User: The target is a bacterial DUF1918 domain-containing protein: MAKYNYNDTVYVRDDSGNVDDRGRKAWIVGIFESRPGPYFDKFAEGVVYSVEFEDGSSNEIHESDLDLVEKASPATSDPGL

The starting minibinder is: GSDEEVERIIRRFEQLLQFKLIILMEAKEKGNEEAMRYIESEFHKYVESIEKRLREKNAPEWILERFRRIVEDAEDEFEELFFED

In silico complex, binder last:
């Protein structure tokens, strides 16, 4: 179950293996609870997110490398719990 | 100003849609219908989230119209991949 939803603001952890992204704020712009293709084989088990940084660049970052800054208002989020 | 911000949102939306199309193509090549349907579902959620951001930023109508065109083009590309030529 994904921790974050679209438009949530997150922060790349200072201990992330994503060295260049550490300490950056970003928004959730993609959620991958399952691995749709081989691009995602490089990530550990768990949810991977596409995030957009303030400068407009993006990356795919594992859930364990992110912390929540601010939840977005619900629009279509229904996690089914 | 604010028009510049919403233009950046649109430009990045286009770029990320291309990434999602690449991922869909990879799922199709592997015959993974479950992944394809998951990606399609996430596409619609993503579109909805960007529309929300644009409206919250009071995007002008010409930006919203451009957004709709991008969505329509992406839907056509997704449909092409789903229904095999």
């Amino acid at each position: 179950m994904a921790k974050y939803n679209y438009n949530d603001t997150v922060y790349v952890r200072d201990d992330s293996g994503n060295v260049d992204d550490r300490g950056r704020k970003a928004w959730i712009v993609g959620i991958f609870e399952s691995r749709p293709g081989p691009y995602f084989d490089k990530f550990a088990e768990g949810v991977v997110y596409s995030v957009e940084f303030e400068d407009g660049s993006s990356n795919e970052i594992h859930e364990s490398d992110l912390d929540l800054v601010e939840k977005a208002s619900p629009a279509t989020s229904d996690p089914g719990l | 100003g604010s028009d510049e911000e919403v233009e950046r949102i649109i430009r990045r939306f286009e770029q990320l849609l291309q990434f999602k199309l690449i991922i869909l193509m990879e799922a199709k090549e592997k015959g993974n219908e479950e992944a394809m349907r998951y990606i399609e579902s996430e596409f619609h959620k993503y579109v909805e989230s960007i529309e929300k951001r644009l409206r919250e930023k009071n995007a002008p109508e010409w930006i919203l119209e451009r957004f709709r065109r991008i969505v329509e083009d992406a839907e056509d590309e997704f449909e092409e991949l789903f229904f095999e030529d």

All structures and binding effects here are computed, not measured.

The first step is p.Arg66Gln in the binder's third helix, with no known contacts because the starting design has no reliable pose. Does it raise, lower or preserve binding?

Model: It roughly preserves predicted binding, so the start remains the baseline. Gln66 makes no lasting target contact, which may explain the tie.

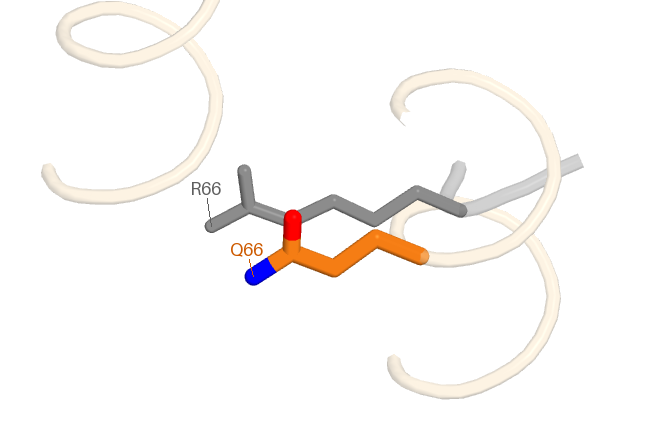
Binder edit p.Arg66Gln, with no target residue nearby; close-ups show old side chains gray, new ones orange and target residues blue. Throughout, dashed lines are the polar contacts of just the one model drawn; the text goes by what most predictions agree on, which may be fewer bonds.

User: Would p.Ala27Lys in helix 1 with p.Tyr38Phe in helix 2 compromise the binder's hold?

Model: Yes, the predicted hold weakens. The pair adds a charge and removes a hydroxyl, but the pose stays uncertain and neither edit can be singled out.

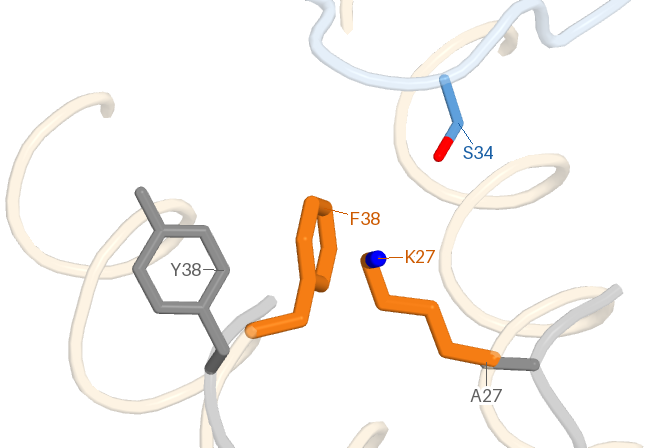
Edits p.Ala27Lys and p.Tyr38Phe, with target Ser34.

User: Do p.Arg12Lys in helix 1 and p.Arg53Ile in helix 2 together make the binder less effective?

Model: Yes, less effective in the prediction. Two arginines go at once, and no dependable pose shows which matters.

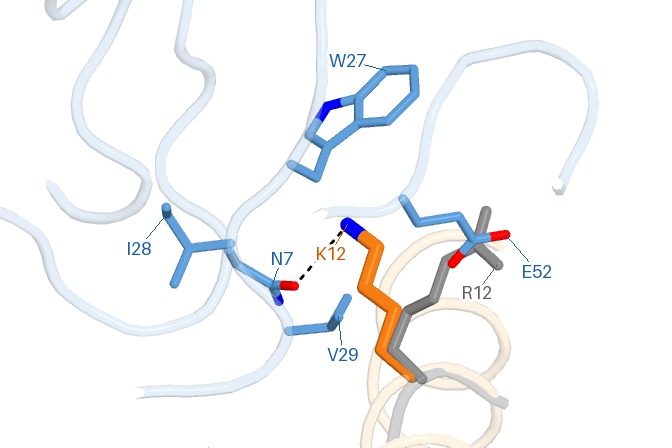
Edit p.Arg12Lys, with target Trp27, Val29 and Glu52.

User: With p.Arg8Glu in helix 1, does the binder hold on as well as before?

Model: About as well, by prediction, despite the reversed charge. Its placement remains unresolved, and the edit is not kept.

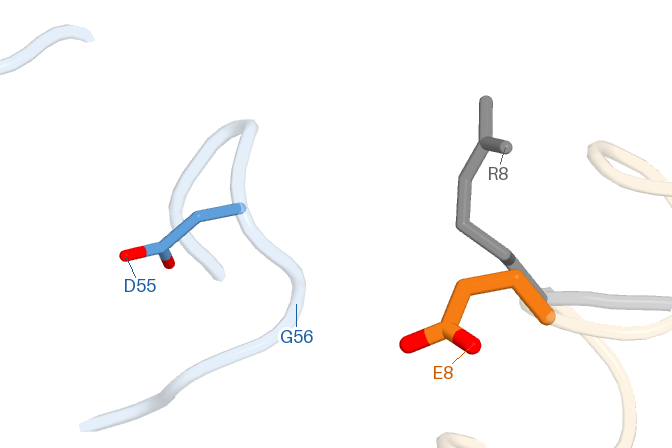
Edit p.Arg8Glu, with target Asp55 and Gly56.

User: Claim: p.Tyr38Thr makes a better binder than the baseline. Agree or disagree?

Model: Disagree; predicted binding is about equal. Threonine keeps a hydroxyl without the ring, but no trustworthy pose shows whether that matters. Tyr38 stays.

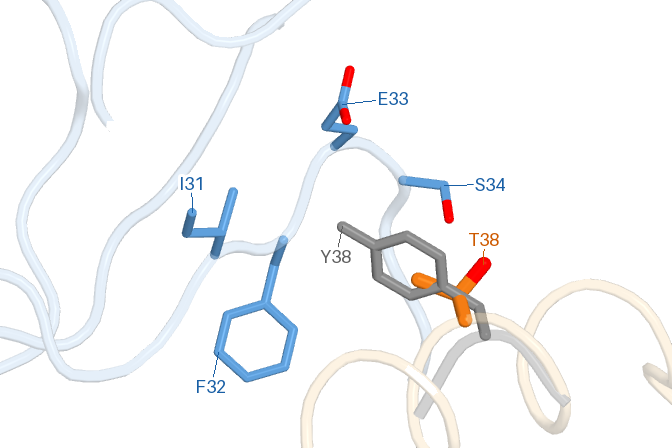
Edit p.Tyr38Thr, with target Ile31 through Ser34.

User: Does p.Tyr38Arg raise, lower or preserve binding?

Model: It lowers predicted binding. A flexible, charged side chain may suit this position poorly, though the docking is too uncertain to say why.

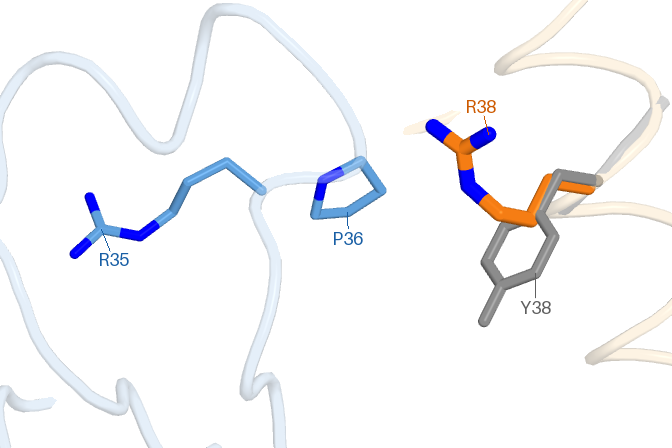
Edit p.Tyr38Arg, with target Arg35 and Pro36.

User: Would p.Tyr38Trp compromise the hold?

Model: Likely so, according to the prediction. The pose is still unsettled, but an aromatic ring alone seems insufficient to replace tyrosine.

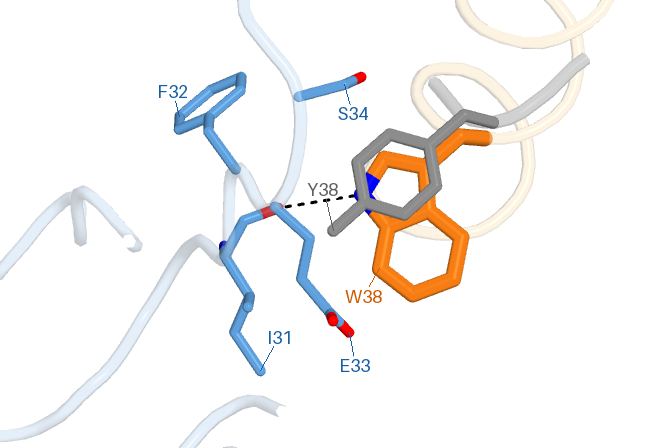
Edit p.Tyr38Trp, with target Ile31 through Ser34.

User: Does p.Glu26Phe in helix 1 with p.Tyr38His make the binder less effective?

Model: Yes, it is predicted to bind less well, again without a clear pose. Either the lost acid or the changed ring could be responsible.

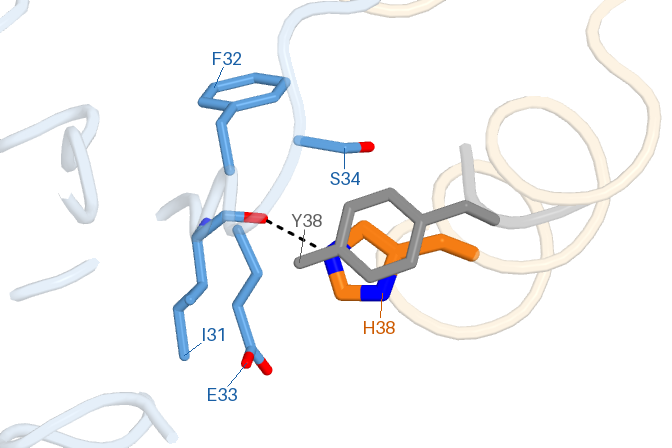
Edit p.Tyr38His, with target Ile31 through Ser34.

User: Does the binder hold on as well with p.Phe19Ser in helix 1?

Model: No, its computed hold is weaker. Serine removes a large hydrophobic surface, a plausible cost even without a reliable pose.

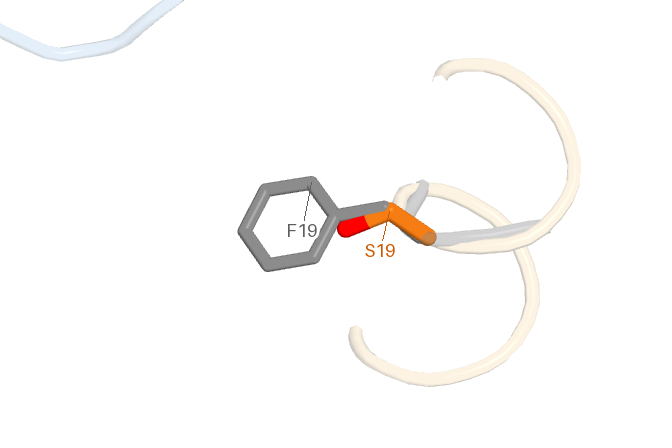
Edit p.Phe19Ser, with no target residue close enough to draw.

User: Claim: p.Glu42Arg in helix 2 improves on the baseline. Agree or disagree?

Model: Disagree; it is predicted to bind worse. This position may prefer an acid, though no contacts can be assigned.

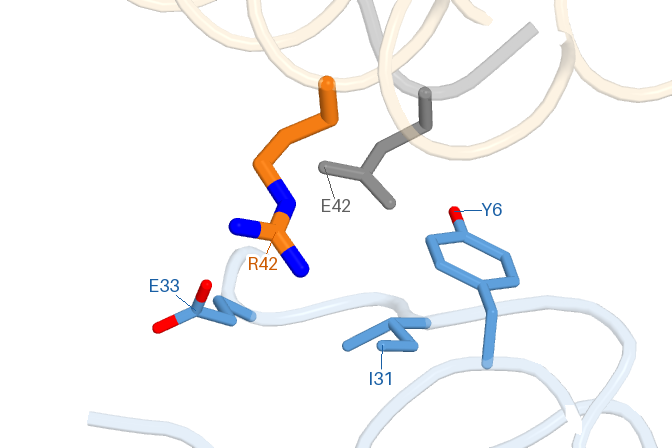
Edit p.Glu42Arg, with target Tyr6, Ile31 and Glu33.

User: Does p.Glu26Ala with p.Ser49Gln in helix 2 raise, lower or preserve binding?

Model: The pair lowers predicted binding and leaves the pose undetermined. Both variants lacking Glu26 fare worse, but each carries a second edit.

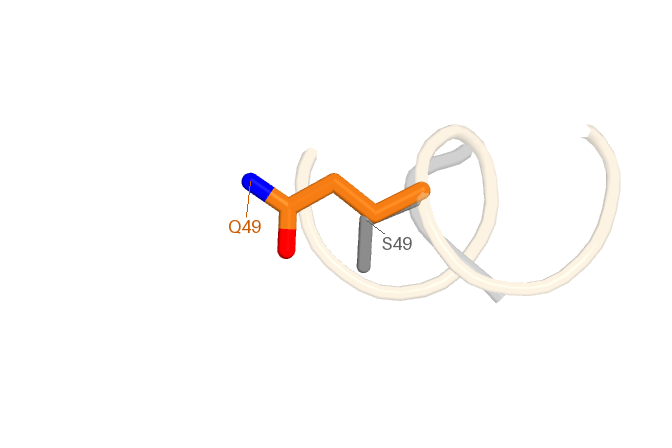
Edit p.Ser49Gln, with no target residue close enough to draw.

User: Would p.Ile23Tyr in helix 1 compromise the hold?

Model: Yes, the modelled hold loosens. Tyrosine may be too bulky or polar here, but no credible pose confirms that.

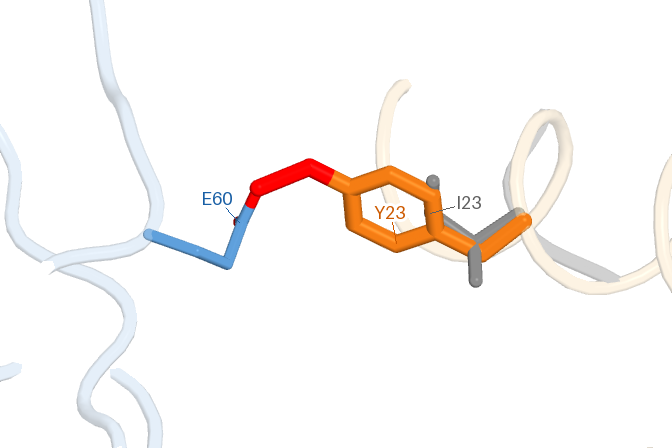
Edit p.Ile23Tyr, with target Glu60.

User: Does p.Phe13Leu in helix 1 make the binder less effective?

Model: No, it is predicted to be more effective and becomes the baseline. The binder now has a defined pose, yet Leu13 makes no steady contact with the target. The benefit may be indirect, perhaps through how the binder's helices pack.

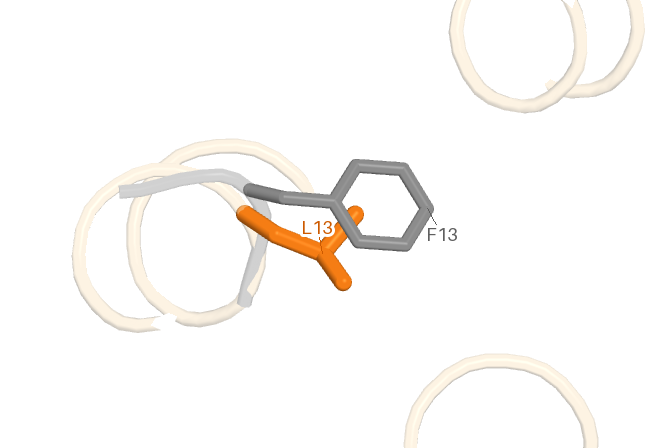
Edit p.Phe13Leu, with no target residue close enough to draw.

User: The binder's Ala27 now grazes target Pro36. Does it hold on as well with p.Ala27Asn?

Model: No, the predicted hold weakens and the pose becomes uncertain again. A small side chain may fit best beside that target loop, consistent with the earlier pair containing Lys27.

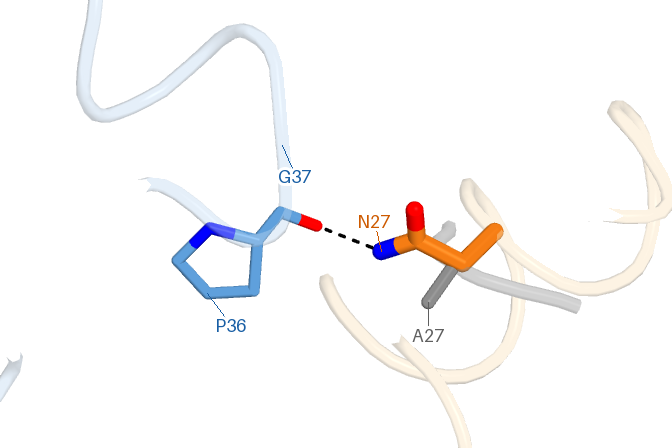
Edit p.Ala27Asn, with target Pro36 and Gly37.

User: The binder's Arg12 rests against target Glu52. Claim: p.Arg12Asn binds better than the baseline. Agree or disagree?

Model: Agree; predicted binding is far better, and this becomes the baseline. Asn12 still lies against Glu52 and adds hydrogen bonds to the target backbone at Gly56 and Ser57. A short amide probably fits this strand edge better than a long basic side chain.

Elsewhere, binder Arg11 gains a hydrogen bond to the backbone of target Asp55, and binder Lys52 meets target Ala75. Binder Ile23 and Glu26 lose their packing on target Pro36 and Pro38, respectively.

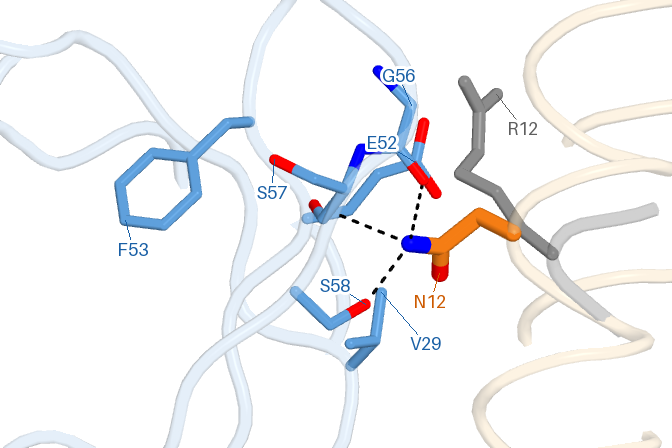
Edit p.Arg12Asn, with target Glu52, Gly56, Ser57 and Ser58.

User: The next step, p.Arg11Tyr in helix 1 with p.Lys52Val in helix 2, replaces the residues contacting target Asp55 and Ala75. Does it raise, lower or preserve binding?

Model: It raises predicted binding, and both edits join the baseline. Tyr11 trades the hydrogen bond for packing on target Gly56, while Val52 only brushes target Asn7 and Ala75. Binder Arg8 also settles against target Asp55. Glycine leaves room for a ring to lie against the backbone, which may help, but neither edit is tested alone.

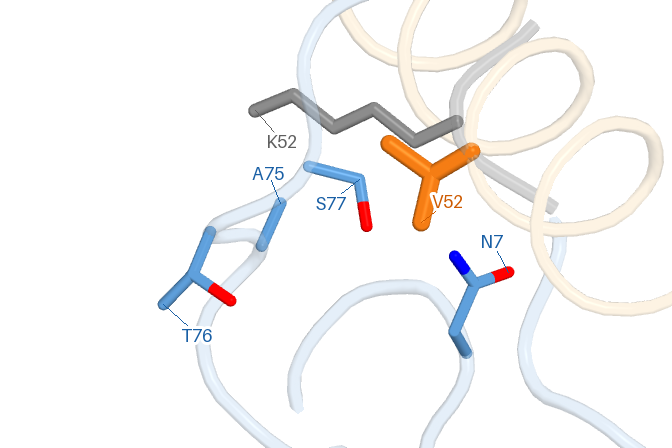
Edit p.Lys52Val, with target Asn7 and Ala75.

User: Binder Arg8 also hydrogen-bonds to the backbone of target Glu54, and binder Ala27 lightly touches target Pro36. Would p.Arg8Tyr with p.Ala27Lys compromise the hold?

Model: Yes, the predicted hold is far weaker, with no reliable pose left. Losing arginine beside an acidic loop could hurt, although Glu8 makes little difference in the poorly docked start. Every variant replacing Ala27 fares worse, so Lys27 is also suspect.

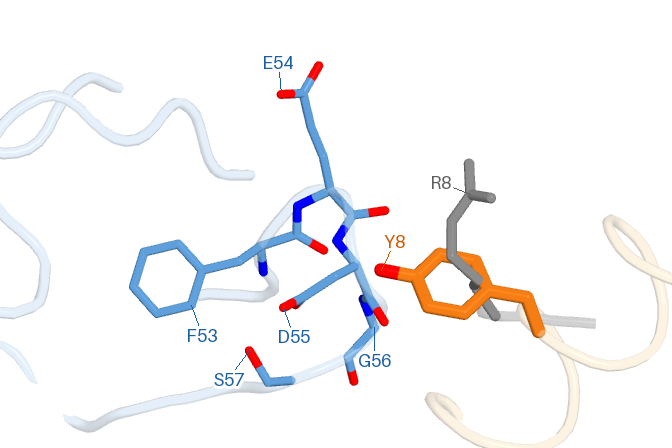
Edit p.Arg8Tyr, with target Glu54, Asp55 and Gly56.

User: Binder Arg55, in helix 2, has no persistent target contact. Does p.Arg55His make the binder less effective?

Model: No, it is about equally effective in the prediction. His55 forms no lasting contact either, which probably explains the tie. The baseline stands.

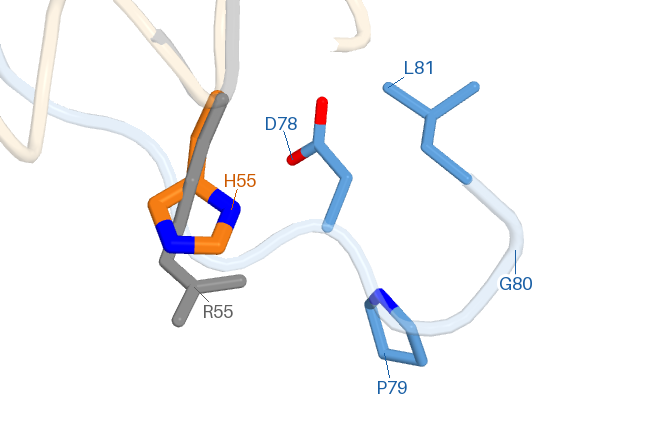
Edit p.Arg55His, with target Asp78 through Leu81.

User: Which design is best overall, and what does this target want?

Model: The best carries p.Arg11Tyr, p.Arg12Asn, p.Phe13Leu and p.Lys52Val, with a confidently modelled interface and far better predicted binding than the start: GSDEEVERIIYNLEQLLQFKLIILMEAKEKGNEEAMRYIESEFHKYVESIEVRLREKNAPEWILERFRRIVEDAEDEFEELFFED

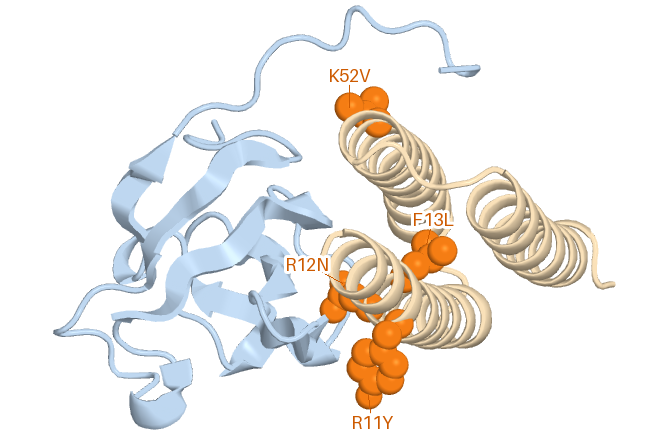
The final complex, with the target pale blue, the binder pale orange and changed side chains as orange spheres.

The predictions favor a short amide at binder position 12, where Asn12 in the final model hydrogen-bonds to target Ser58 and the Gly56 backbone. Beside it, binder Tyr11 covers target Gly56, and binder Arg8 engages target Glu54 and Asp55.

They also favor a hydrophobic center. Binder Phe19 sits against target Phe32, Tyr39, Phe40 and Glu60, binder Ile23 against target Phe32, and binder Leu16 and Tyr46 against target Val29. Away from the contacts, leucine is preferred to phenylalanine at binder position 13.

Along helix 2, they favor hydrogen-bonding side chains. Binder Tyr38 bonds to the target backbone at Ile31 and Glu33, though threonine ties with it in the starting design. Binder Glu42 bonds to target Tyr6 and the Ile31 backbone, and binder Arg53 forms a salt bridge with target Glu52 while packing on target Trp27.

In the binder, the predictions argue against enlarging Ala27, shrinking Phe19 to serine, putting tyrosine at 23, placing arginine or tryptophan at 38, or reversing the charge of Glu42. Apart from the Ala27 result, these warnings rest on designs with uncertain poses, so their structural explanations remain inferences.